The target is an acyl carrier protein from Actinomycetes.

Target sequence: MSESTTNTDPTAVREWITDQVARYVERDAADIDPDVDLVTYGMDSLRALTLSATIEDEFGLEVDESLAWDHRTVNAITQVLLAELARV

Starting nanobody, numbered sequentially along its chain: DVQLVESGGGLVHPGGSLRLSCAASGRTFSVKVMGWFRQAPGKDREFVAAILVKFGVTYYADSVQGRFTISRDNDKNSVYLQMNSLKPEDTAVYYCAAKPGYKKVLRPEEYDYWGRGTQVTVSS

Predicted structure:
């Protein structure tokens, strides 16, 4: 059975997620460090739910409403999303 | 309503290289993922590589990681598979495929559009 694979450049998806976060926390996207806990920028559980719904709409996924809240950073959210696309 | 045409297959010695091309035409605005699958005689069709058309994110089967590279040409609705360090076990018919959604990138049954395939033979 073929083994799943890894992505090689998540940059465009990470930037897209950063742009959504920036809108929700009212910051410039350039000021959001993808490895910093989003609570630092004012993310709360309601905004995290909204972000998860936005991701679901773009990618056609049924994501756990806690996706953005549980994964804390833009980079972690990005990696979970890209792994979900490859799930069999 | 989406047509895919592969080219670039052929016969090559082990360690050699080939570059496959896939041109998409028709209602290509709906295509979210393009990829490559292969089928060797007596085996099931298996995933090789895929690319998210909008985002450029790529996925590879473990058996080809580091040897094969998928890429895209945004302006021409084309994807490419550069195959290096070819081995006899890479011998197969290679199919280009496309799907309108992002889910389950590795699953051939999720791909709606398929090319006719191009033969790649790696032999001494």
């Amino acid at each position: 059975m073929s083994e799943s694979t890894t992505n090689t450049d998540p940059t465009a998806v990470r930037e897209w997620i950063t742009d959504q976060v920036a809108r929700y926390v009212e910051r410039d996207a350039a000021d959001i460090d993808p490895d910093v806990d989003l609570v630092t920028y004012g993310m709360d559980s309601l905004r995290a739910l909204t972000l998860s719904a936005t991701i679901e709409d773009e990618f056609g996924l049924e994501v756990d409403e806690s996706l953005a809240w549980d994964h804390r950073t833009v980079n972690a959210i990005t990696q979970v999303l890209l792994a979900e696309l490859a799930r069999v | 309503d989406v047509q895919l045409v592969e080219s670039g297959g052929g016969l090559v010695h082990p360690g050699g290289s080939l570059r496959l091309s896939c041109a998409a035409s028709g209602r290509t605005f709906s295509v979210k993922v393009m990829g490559w699958f292969r089928q060797a005689p007596g085996k099931d069709r298996e995933f090789v590589a895929a690319i998210l058309v909008k985002f450029g994110v790529t996925y590879y089967a473990d058996s080809v990681q580091g040897r094969f590279t998928i890429s895209r040409d945004n302006d021409k609705n084309s994807v490419y598979l550069q195959m290096n360090s070819l081995k006899p076990e890479d011998t197969a018919v290679y199919y280009c495929a496309a799907k309108p959604g992002y889910k389950k990138v590795l699953r051939p049954e999720e791909y709606d559009y398929w090319g006719r395939g191009t033969q790649v033979t790696v032999s001494s």

All structures and effects described here are computed, and none rests on a binding measurement.

## Variant 1: position 103

With Lys103Pro in the binder's CDR3, predicted binding gets better. Lysine and proline both rest against target Leu61, so the contacts do not explain the gain. Proline may stiffen the loop in a suitable shape while keeping a nonpolar surface against the leucine. This variant becomes the incumbent.

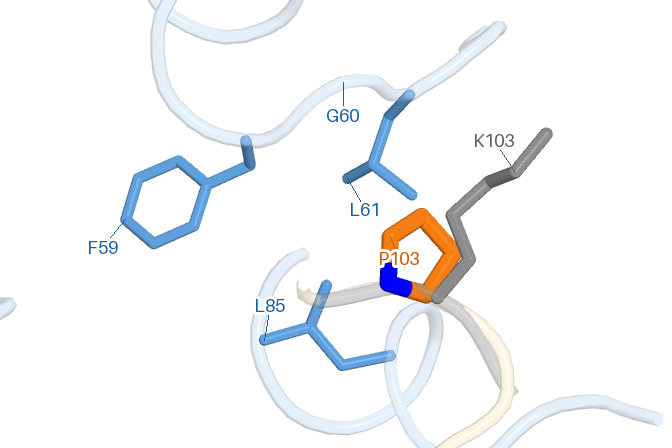
Lys103Pro beside target Phe59, Gly60, Leu61 and Leu85, with the old side chain in gray, the new one in orange and target residues in blue. Each close-up shows one of several predicted models, with close polar atoms joined by dashes; the text goes by what most predictions agree on, which may be fewer bonds.

## Variant 2: position 107

Arg107Pro, also in CDR3, is predicted to impair binding severely. Arginine lies against target Val88, which proline only grazes. That seems a small loss for so large an effect, and proline's restricted backbone may also distort this part of the loop. The substitution is dropped.

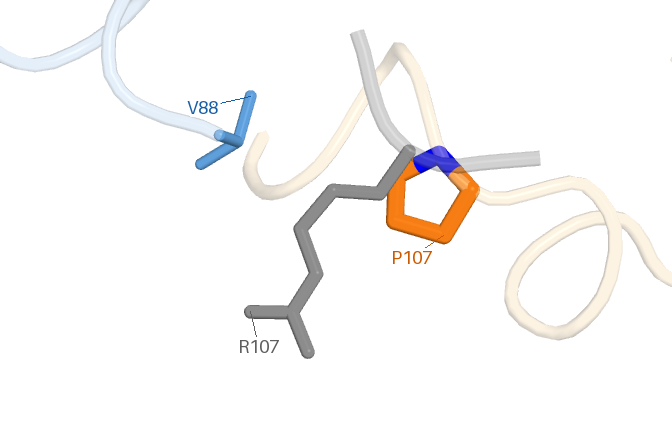
Arg107Pro with target Val88.

## Variant 3: position 58

For the Thr58Gln variant in CDR2, the predicted strength of binding grows. In the incumbent, threonine only brushes target Asn7 and Thr8. Glutamine pairs backbone to backbone with target Thr8 and makes a further hydrogen bond to it, restoring interactions that threonine has in the starting model. Firmer attachment to this target strand probably outweighs the lost contact between binder Leu106 and target Ala86. Gln58 joins Pro103 in the incumbent.

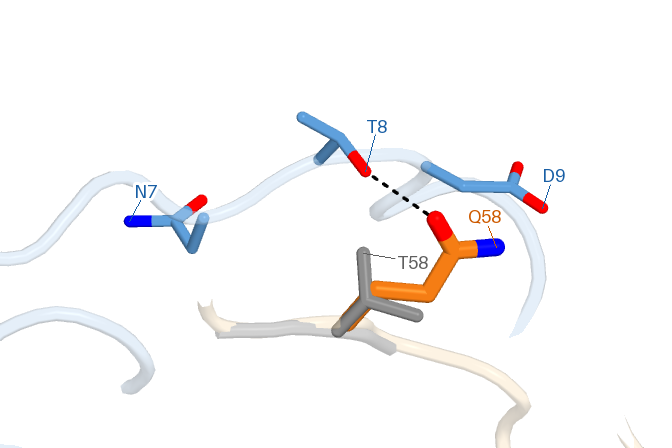
Thr58Gln with target Asn7, Thr8 and Asp9.

## Variant 4: position 55

The Phe55Trp variant's predicted affinity falls sharply. Phenylalanine, in CDR2, sits against a hydrophobic patch formed by the target's helical residues Ala12, Val13, Trp16 and Phe59. Tryptophan keeps these contacts and reaches target Glu58, but binder Gln58 and Tyr60 lose their backbone hydrogen bonds to target Thr8 and Thr6. In this background, the larger ring may pull CDR2 away from the strand. The incumbent stays.

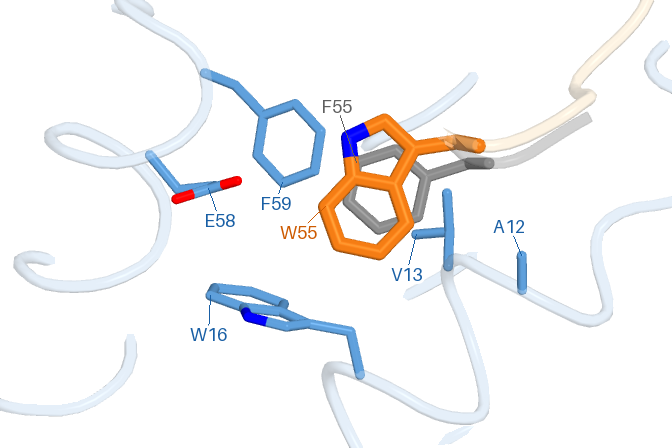
Phe55Trp with target Ala12, Val13, Trp16, Glu58 and Phe59.

## Variant 5: position 54

When it comes to Lys54Arg in CDR2, predicted binding stays about where it was. Either side chain forms a salt bridge with target Glu58, suggesting that positive charge matters more here than the shape of the group carrying it. Lys54 is retained.

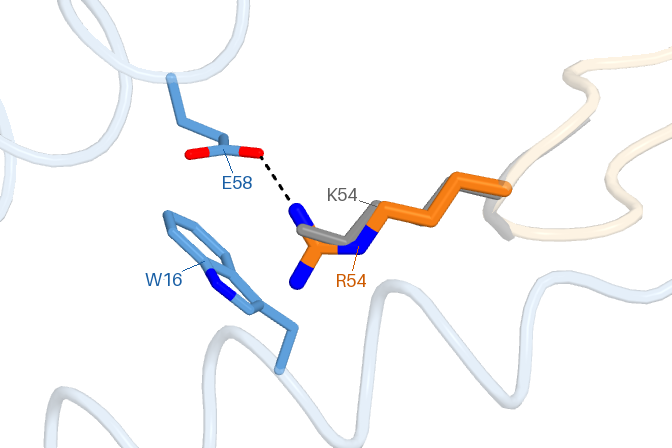
Lys54Arg with target Trp16 and Glu58.

## Variant 6: positions 55, 59 and 102

Phe55Tyr, Tyr59Arg and Tyr102Phe together are predicted to weaken binding greatly, and no reliable bound arrangement emerges. In the incumbent, binder Tyr59 lies against target Asn7, Leu82 and Ala86 and hydrogen-bonds to the Leu82 backbone, while Tyr102 covers target Phe59 and Leu85. Arginine would bring charge to a largely nonpolar site, and the other substitutions add or remove a ring hydroxyl. Their effects cannot be separated, and none is kept.

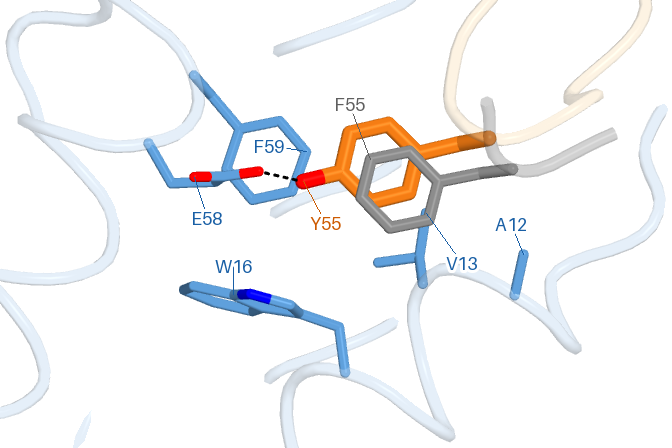
Phe55Tyr with target Ala12, Val13, Trp16, Glu58 and Phe59.

## Variant 7: positions 55, 58 and 110

For the variant combining Phe55Trp, Gln58Leu and Glu110Lys, the predicted strength of binding is essentially unchanged. Tryptophan again extends to target Glu58. Leucine cannot hydrogen-bond through its side chain but keeps the backbone pairing with target Thr8. Position 110, in CDR3, has no steady target contact with either charge.

Elsewhere, binder Lys104 gains packing and a hydrogen bond with target Val88, Leu106 regains target Ala86, and Asp62 leaves target Ser4. The penalty of Trp55 alone evidently depends on context, but the incumbent is not replaced.

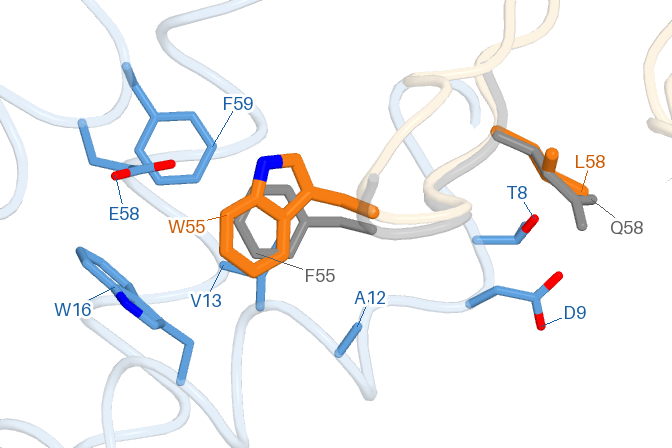
Phe55Trp and Gln58Leu with target Thr8, Asp9, Ala12, Val13, Trp16, Glu58 and Phe59.

## Variant 8: position 102

The Tyr102Ile variant's modelled affinity drops steeply. Isoleucine still touches target Phe59 and Leu85, and binder Pro103 gains contact with target Gly60, so no lost partner accounts for the result. A broad aromatic ring may cover this surface better than a short, branched side chain. Tyr102 stays in CDR3.

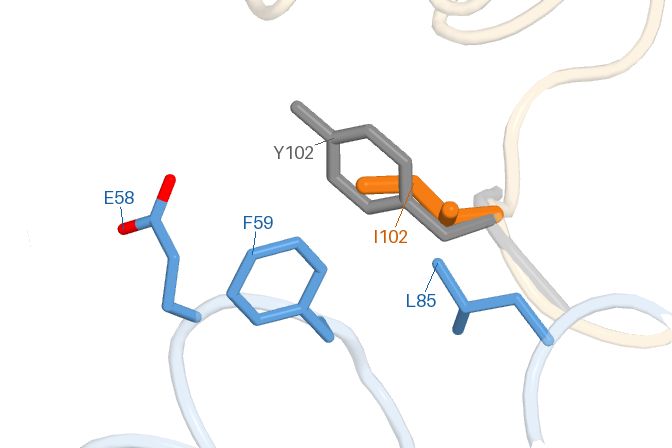
Tyr102Ile with target Glu58, Phe59 and Leu85.

## Variant 9: positions 55, 57 and 102

With Phe55Tyr, Val57Phe and Tyr102Phe, predicted binding gets much worse, and the complex cannot be modelled with confidence. Binder Val57, in CDR2, normally meets target Leu82, where a phenyl ring could be too bulky. However, the other substitutions also occur in variant 6, which fares similarly, so Phe57 cannot be singled out. The incumbent stands.

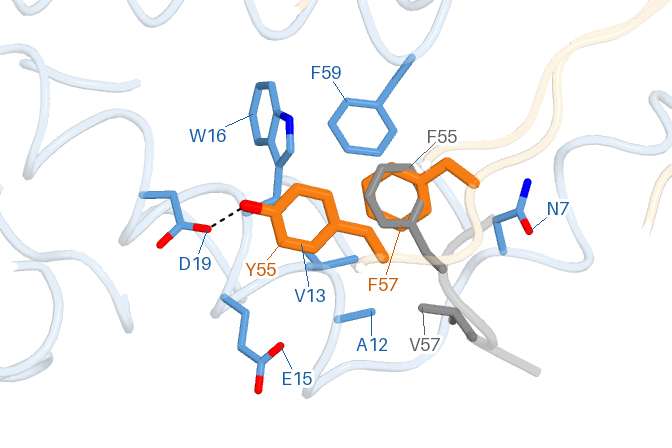
Phe55Tyr and Val57Phe with target Asn7, Ala12, Val13, Glu15, Trp16, Asp19 and Phe59.

## Variant 10: position 57

Val57Pro is predicted to impair binding. Proline keeps valine's contact with target Leu82 and adds target Val13, while binder Leu106 regains target Ala86. However, binder Tyr60 loses its backbone hydrogen bond to target Thr6. Proline may bend this segment out of line with the target strand, at a cost that extra packing does not repay. Val57 is retained.

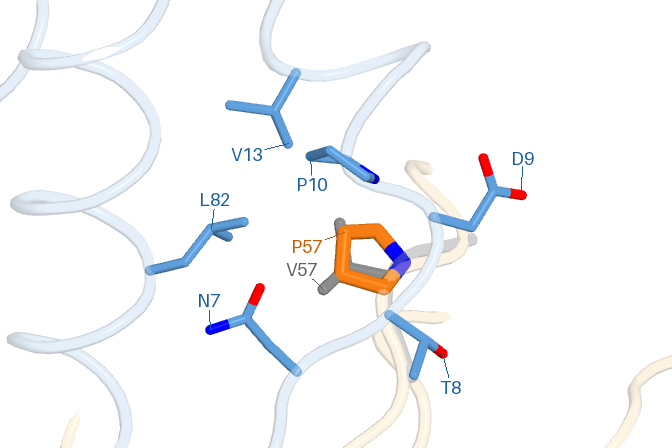
Val57Pro with target Asn7, Thr8, Asp9, Pro10, Val13 and Leu82.

## Variant 11: positions 57, 103 and 104

For the Val57Arg, Pro103Trp and Lys104Glu variant, the expected strength of binding shrinks drastically, with no dependable placement on the target. The original residues meet target Leu82, Leu61 and the Leu85 backbone, respectively. Charge beside a leucine, bulk in place of proline and a new negative charge near an acidic protein could each contribute. All are discarded.

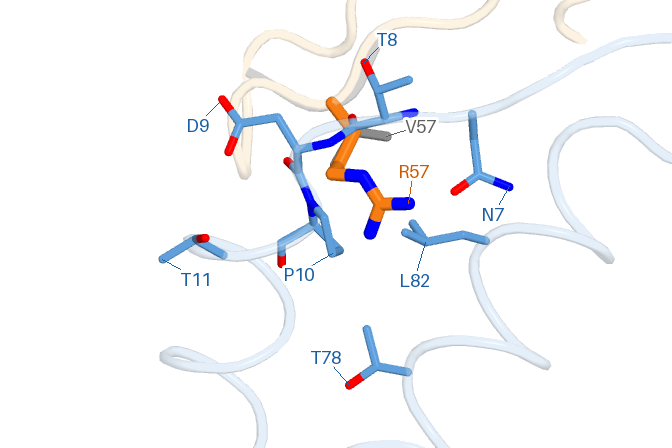
Val57Arg, with the variant laid onto the earlier design's pose, near target Asn7, Thr8, Asp9, Pro10, Thr11, Thr78 and Leu82.

## Variant 12: position 55

The Phe55Tyr variant's predicted affinity decreases. Tyrosine keeps phenylalanine's hydrophobic partners and adds a hydrogen bond to target Glu58. Binder Tyr59 shifts from target Asn7 to Thr6, and Leu106 regains target Ala86, but binder Gln58 and Tyr60 lose their backbone bonds to the target strand. As in variant 4, a local gain appears to cost the strand pairing. The incumbent is unchanged.

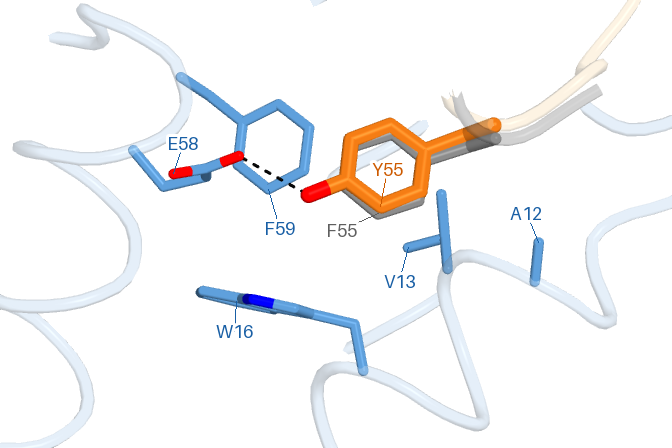
Phe55Tyr with target Ala12, Val13, Trp16, Glu58 and Phe59.

## Variant 13: positions 55, 104 and 110

When Phe55Trp, Lys104Gly and Glu110Lys are combined, predicted binding gets better. Tryptophan covers the hydrophobic patch and reaches target Glu58, this time with the strand pairing intact. Glycine preserves lysine's backbone hydrogen bond to target Leu85, Lys110 has no steady target contact, and binder Leu106 regains target Ala86.

Glycine's flexibility may help the loops accommodate the larger ring, and Lys110 may complement the acidic target from a distance. Neither substitution is tested alone, so the credit belongs to the combination, which enters the incumbent.

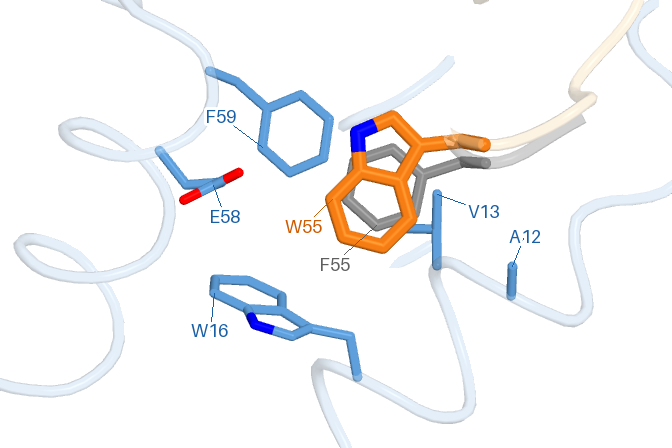
Phe55Trp with target Ala12, Val13, Trp16, Glu58 and Phe59.

## Variant 14: positions 59, 103 and 106

Tyr59Trp, Pro103Gly and Leu106Phe together are predicted to impair binding heavily. Trp59 touches target Thr5, Leu85 and Ala86, giving up tyrosine's contact with Asn7 and its packing and hydrogen bond with Leu82. Gly103 only skims target Leu61 and Leu85, whereas proline rests on Gly60 and Leu61. Phe106 adds target Glu3 to leucine's partners, Thr5 and Ala86.

Binder Phe47 also loses target Thr5, and the backbone pairing through binder Gln58 and Tyr60 disappears. The larger rings may crowd out the target strand, though no single cause is isolated. The variant is dropped.

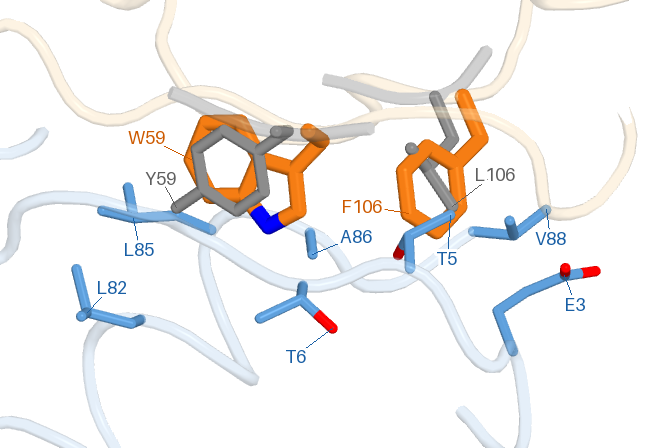
Tyr59Trp and Leu106Phe with target Glu3, Thr5, Thr6, Leu82, Leu85, Ala86 and Val88.

## Variant 15: position 103

For the Pro103Lys reversion, the predicted strength of binding declines. Lysine keeps target Leu61 and forms a salt bridge with target Glu84, but loses Gly60 and approaches the like charge of target Arg87. Binder Leu106 gains target Val88. The result agrees with variant 1 and suggests that a compact, rigid residue is worth more here than a salt bridge in mixed-charge surroundings. Pro103 stays.

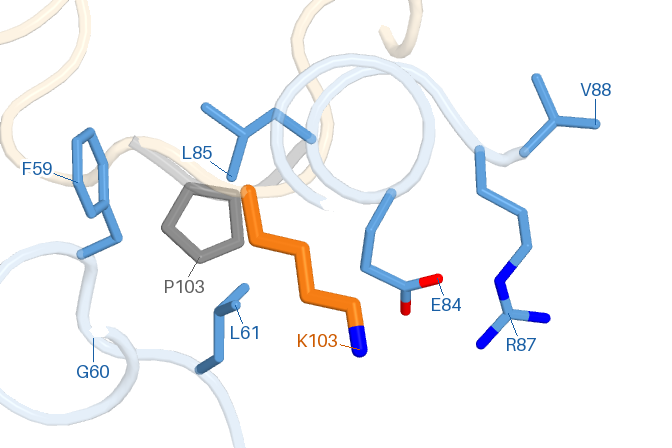
Pro103Lys with target Phe59, Gly60, Leu61, Glu84, Leu85, Arg87 and Val88.

## Variant 16: positions 52, 102 and 107

With Leu52Gly, Tyr102Pro and Arg107Tyr, predicted affinity decreases greatly, and the binder finds no convincing position. In the incumbent, CDR2 residue Leu52 only grazes target Leu82 and Leu85, as Arg107 does target Val88. Losing the Tyr102 ring from target Phe59 and Leu85 is a plausible cause, given variant 8, but changes in loop support could also contribute. None is carried forward.

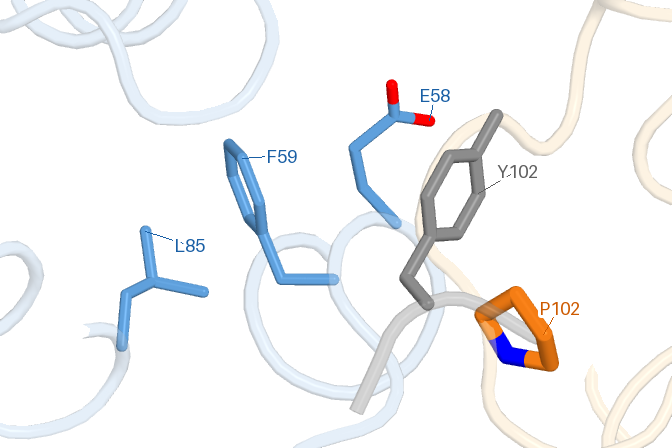
Tyr102Pro with target Glu58, Phe59 and Leu85.

## Variant 17: positions 102, 103 and 104

When it comes to Tyr102Lys, Pro103Ser and Gly104Trp, predicted binding gets far worse, without a trustworthy model of the complex. This CDR3 stretch normally contacts target Phe59, Gly60, Leu61 and Leu85. The substitutions exchange a ring for a charge, relax a rigid position and add bulk at a backbone contact, any of which might disrupt the fit. The incumbent stays.

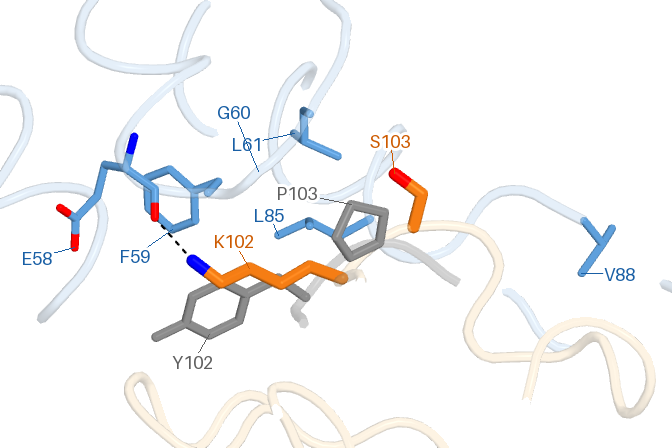
Tyr102Lys and Pro103Ser with target Glu58, Phe59, Gly60, Leu61, Leu85 and Val88.

## Variant 18: position 104

Gly104Asp is predicted to impair binding severely and leaves the bound arrangement uncertain. Glycine hydrogen-bonds backbone to backbone with target Leu85. Lysine also makes that bond, so the mere presence of a side chain is unlikely to be the problem. Negative charge may be unfavorable near the end of the target helix, where backbone carbonyls are exposed. Gly104 is retained.

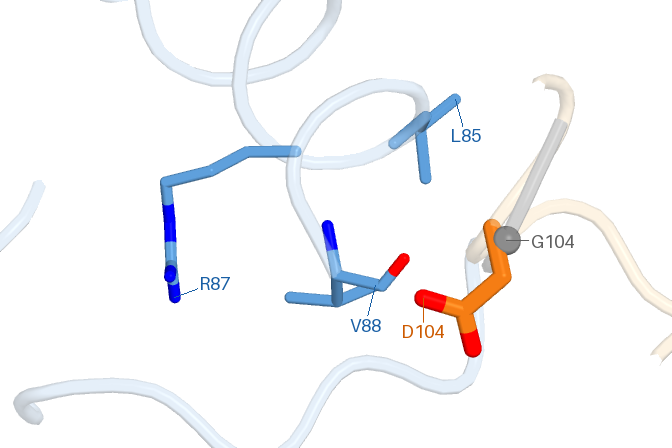
Gly104Asp, with the variant laid onto the earlier design's pose, near target Leu85, Arg87 and Val88.

## The resulting design and the target's preferences

The best design overall is variant 13, which carries Phe55Trp, Thr58Gln, Lys103Pro, Lys104Gly and Glu110Lys. It is predicted to bind far better than the starting nanobody, and its interface is modelled with confidence.

Final sequence: DVQLVESGGGLVHPGGSLRLSCAASGRTFSVKVMGWFRQAPGKDREFVAAILVKWGVQYYADSVQGRFTISRDNDKNSVYLQMNSLKPEDTAVYYCAAKPGYPGVLRPEKYDYWGRGTQVTVSS

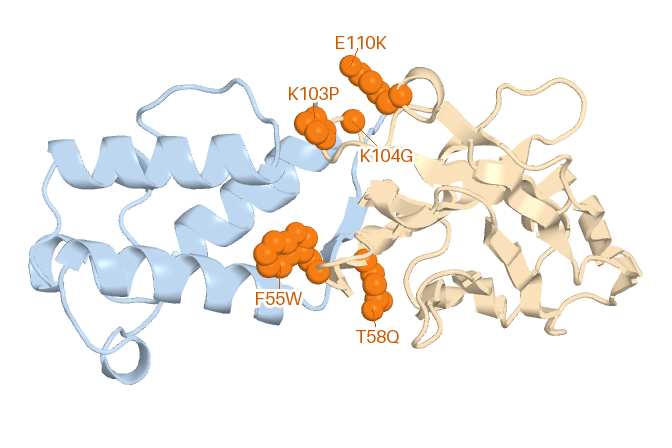
The whole final complex, with the target in pale blue, the binder in pale orange and side chains that differ from the start as orange spheres.

The predictions favor a binder that pairs with the target's N-terminal strand while covering the neighboring helices. Binder Gln58 and Tyr60 supply backbone bonds to target Thr8 and Thr6, with framework residues Phe47, Asp62 and Gln65 lying alongside. On the helices, the preference is for a positive charge at binder position 54 facing target Glu58, a large hydrophobic ring at 55, valine at 57 and tyrosine at 59. Tryptophan at 55 is favored only in combination, here with Gly104 and Lys110.

In CDR3, the models favor tyrosine at 102 against target Phe59 and Leu85, proline at 103 against target Leu61, and backbone bonds from Gly104 and Val105 to target Leu85, with Leu106 on target Thr5 and Ala86. They disfavor proline at 57 or 107, tyrosine at 55, loss of the ring at 102 and aspartate at 104. Above all, they argue against gaining a side-chain contact at the expense of backbone pairing with the target strand.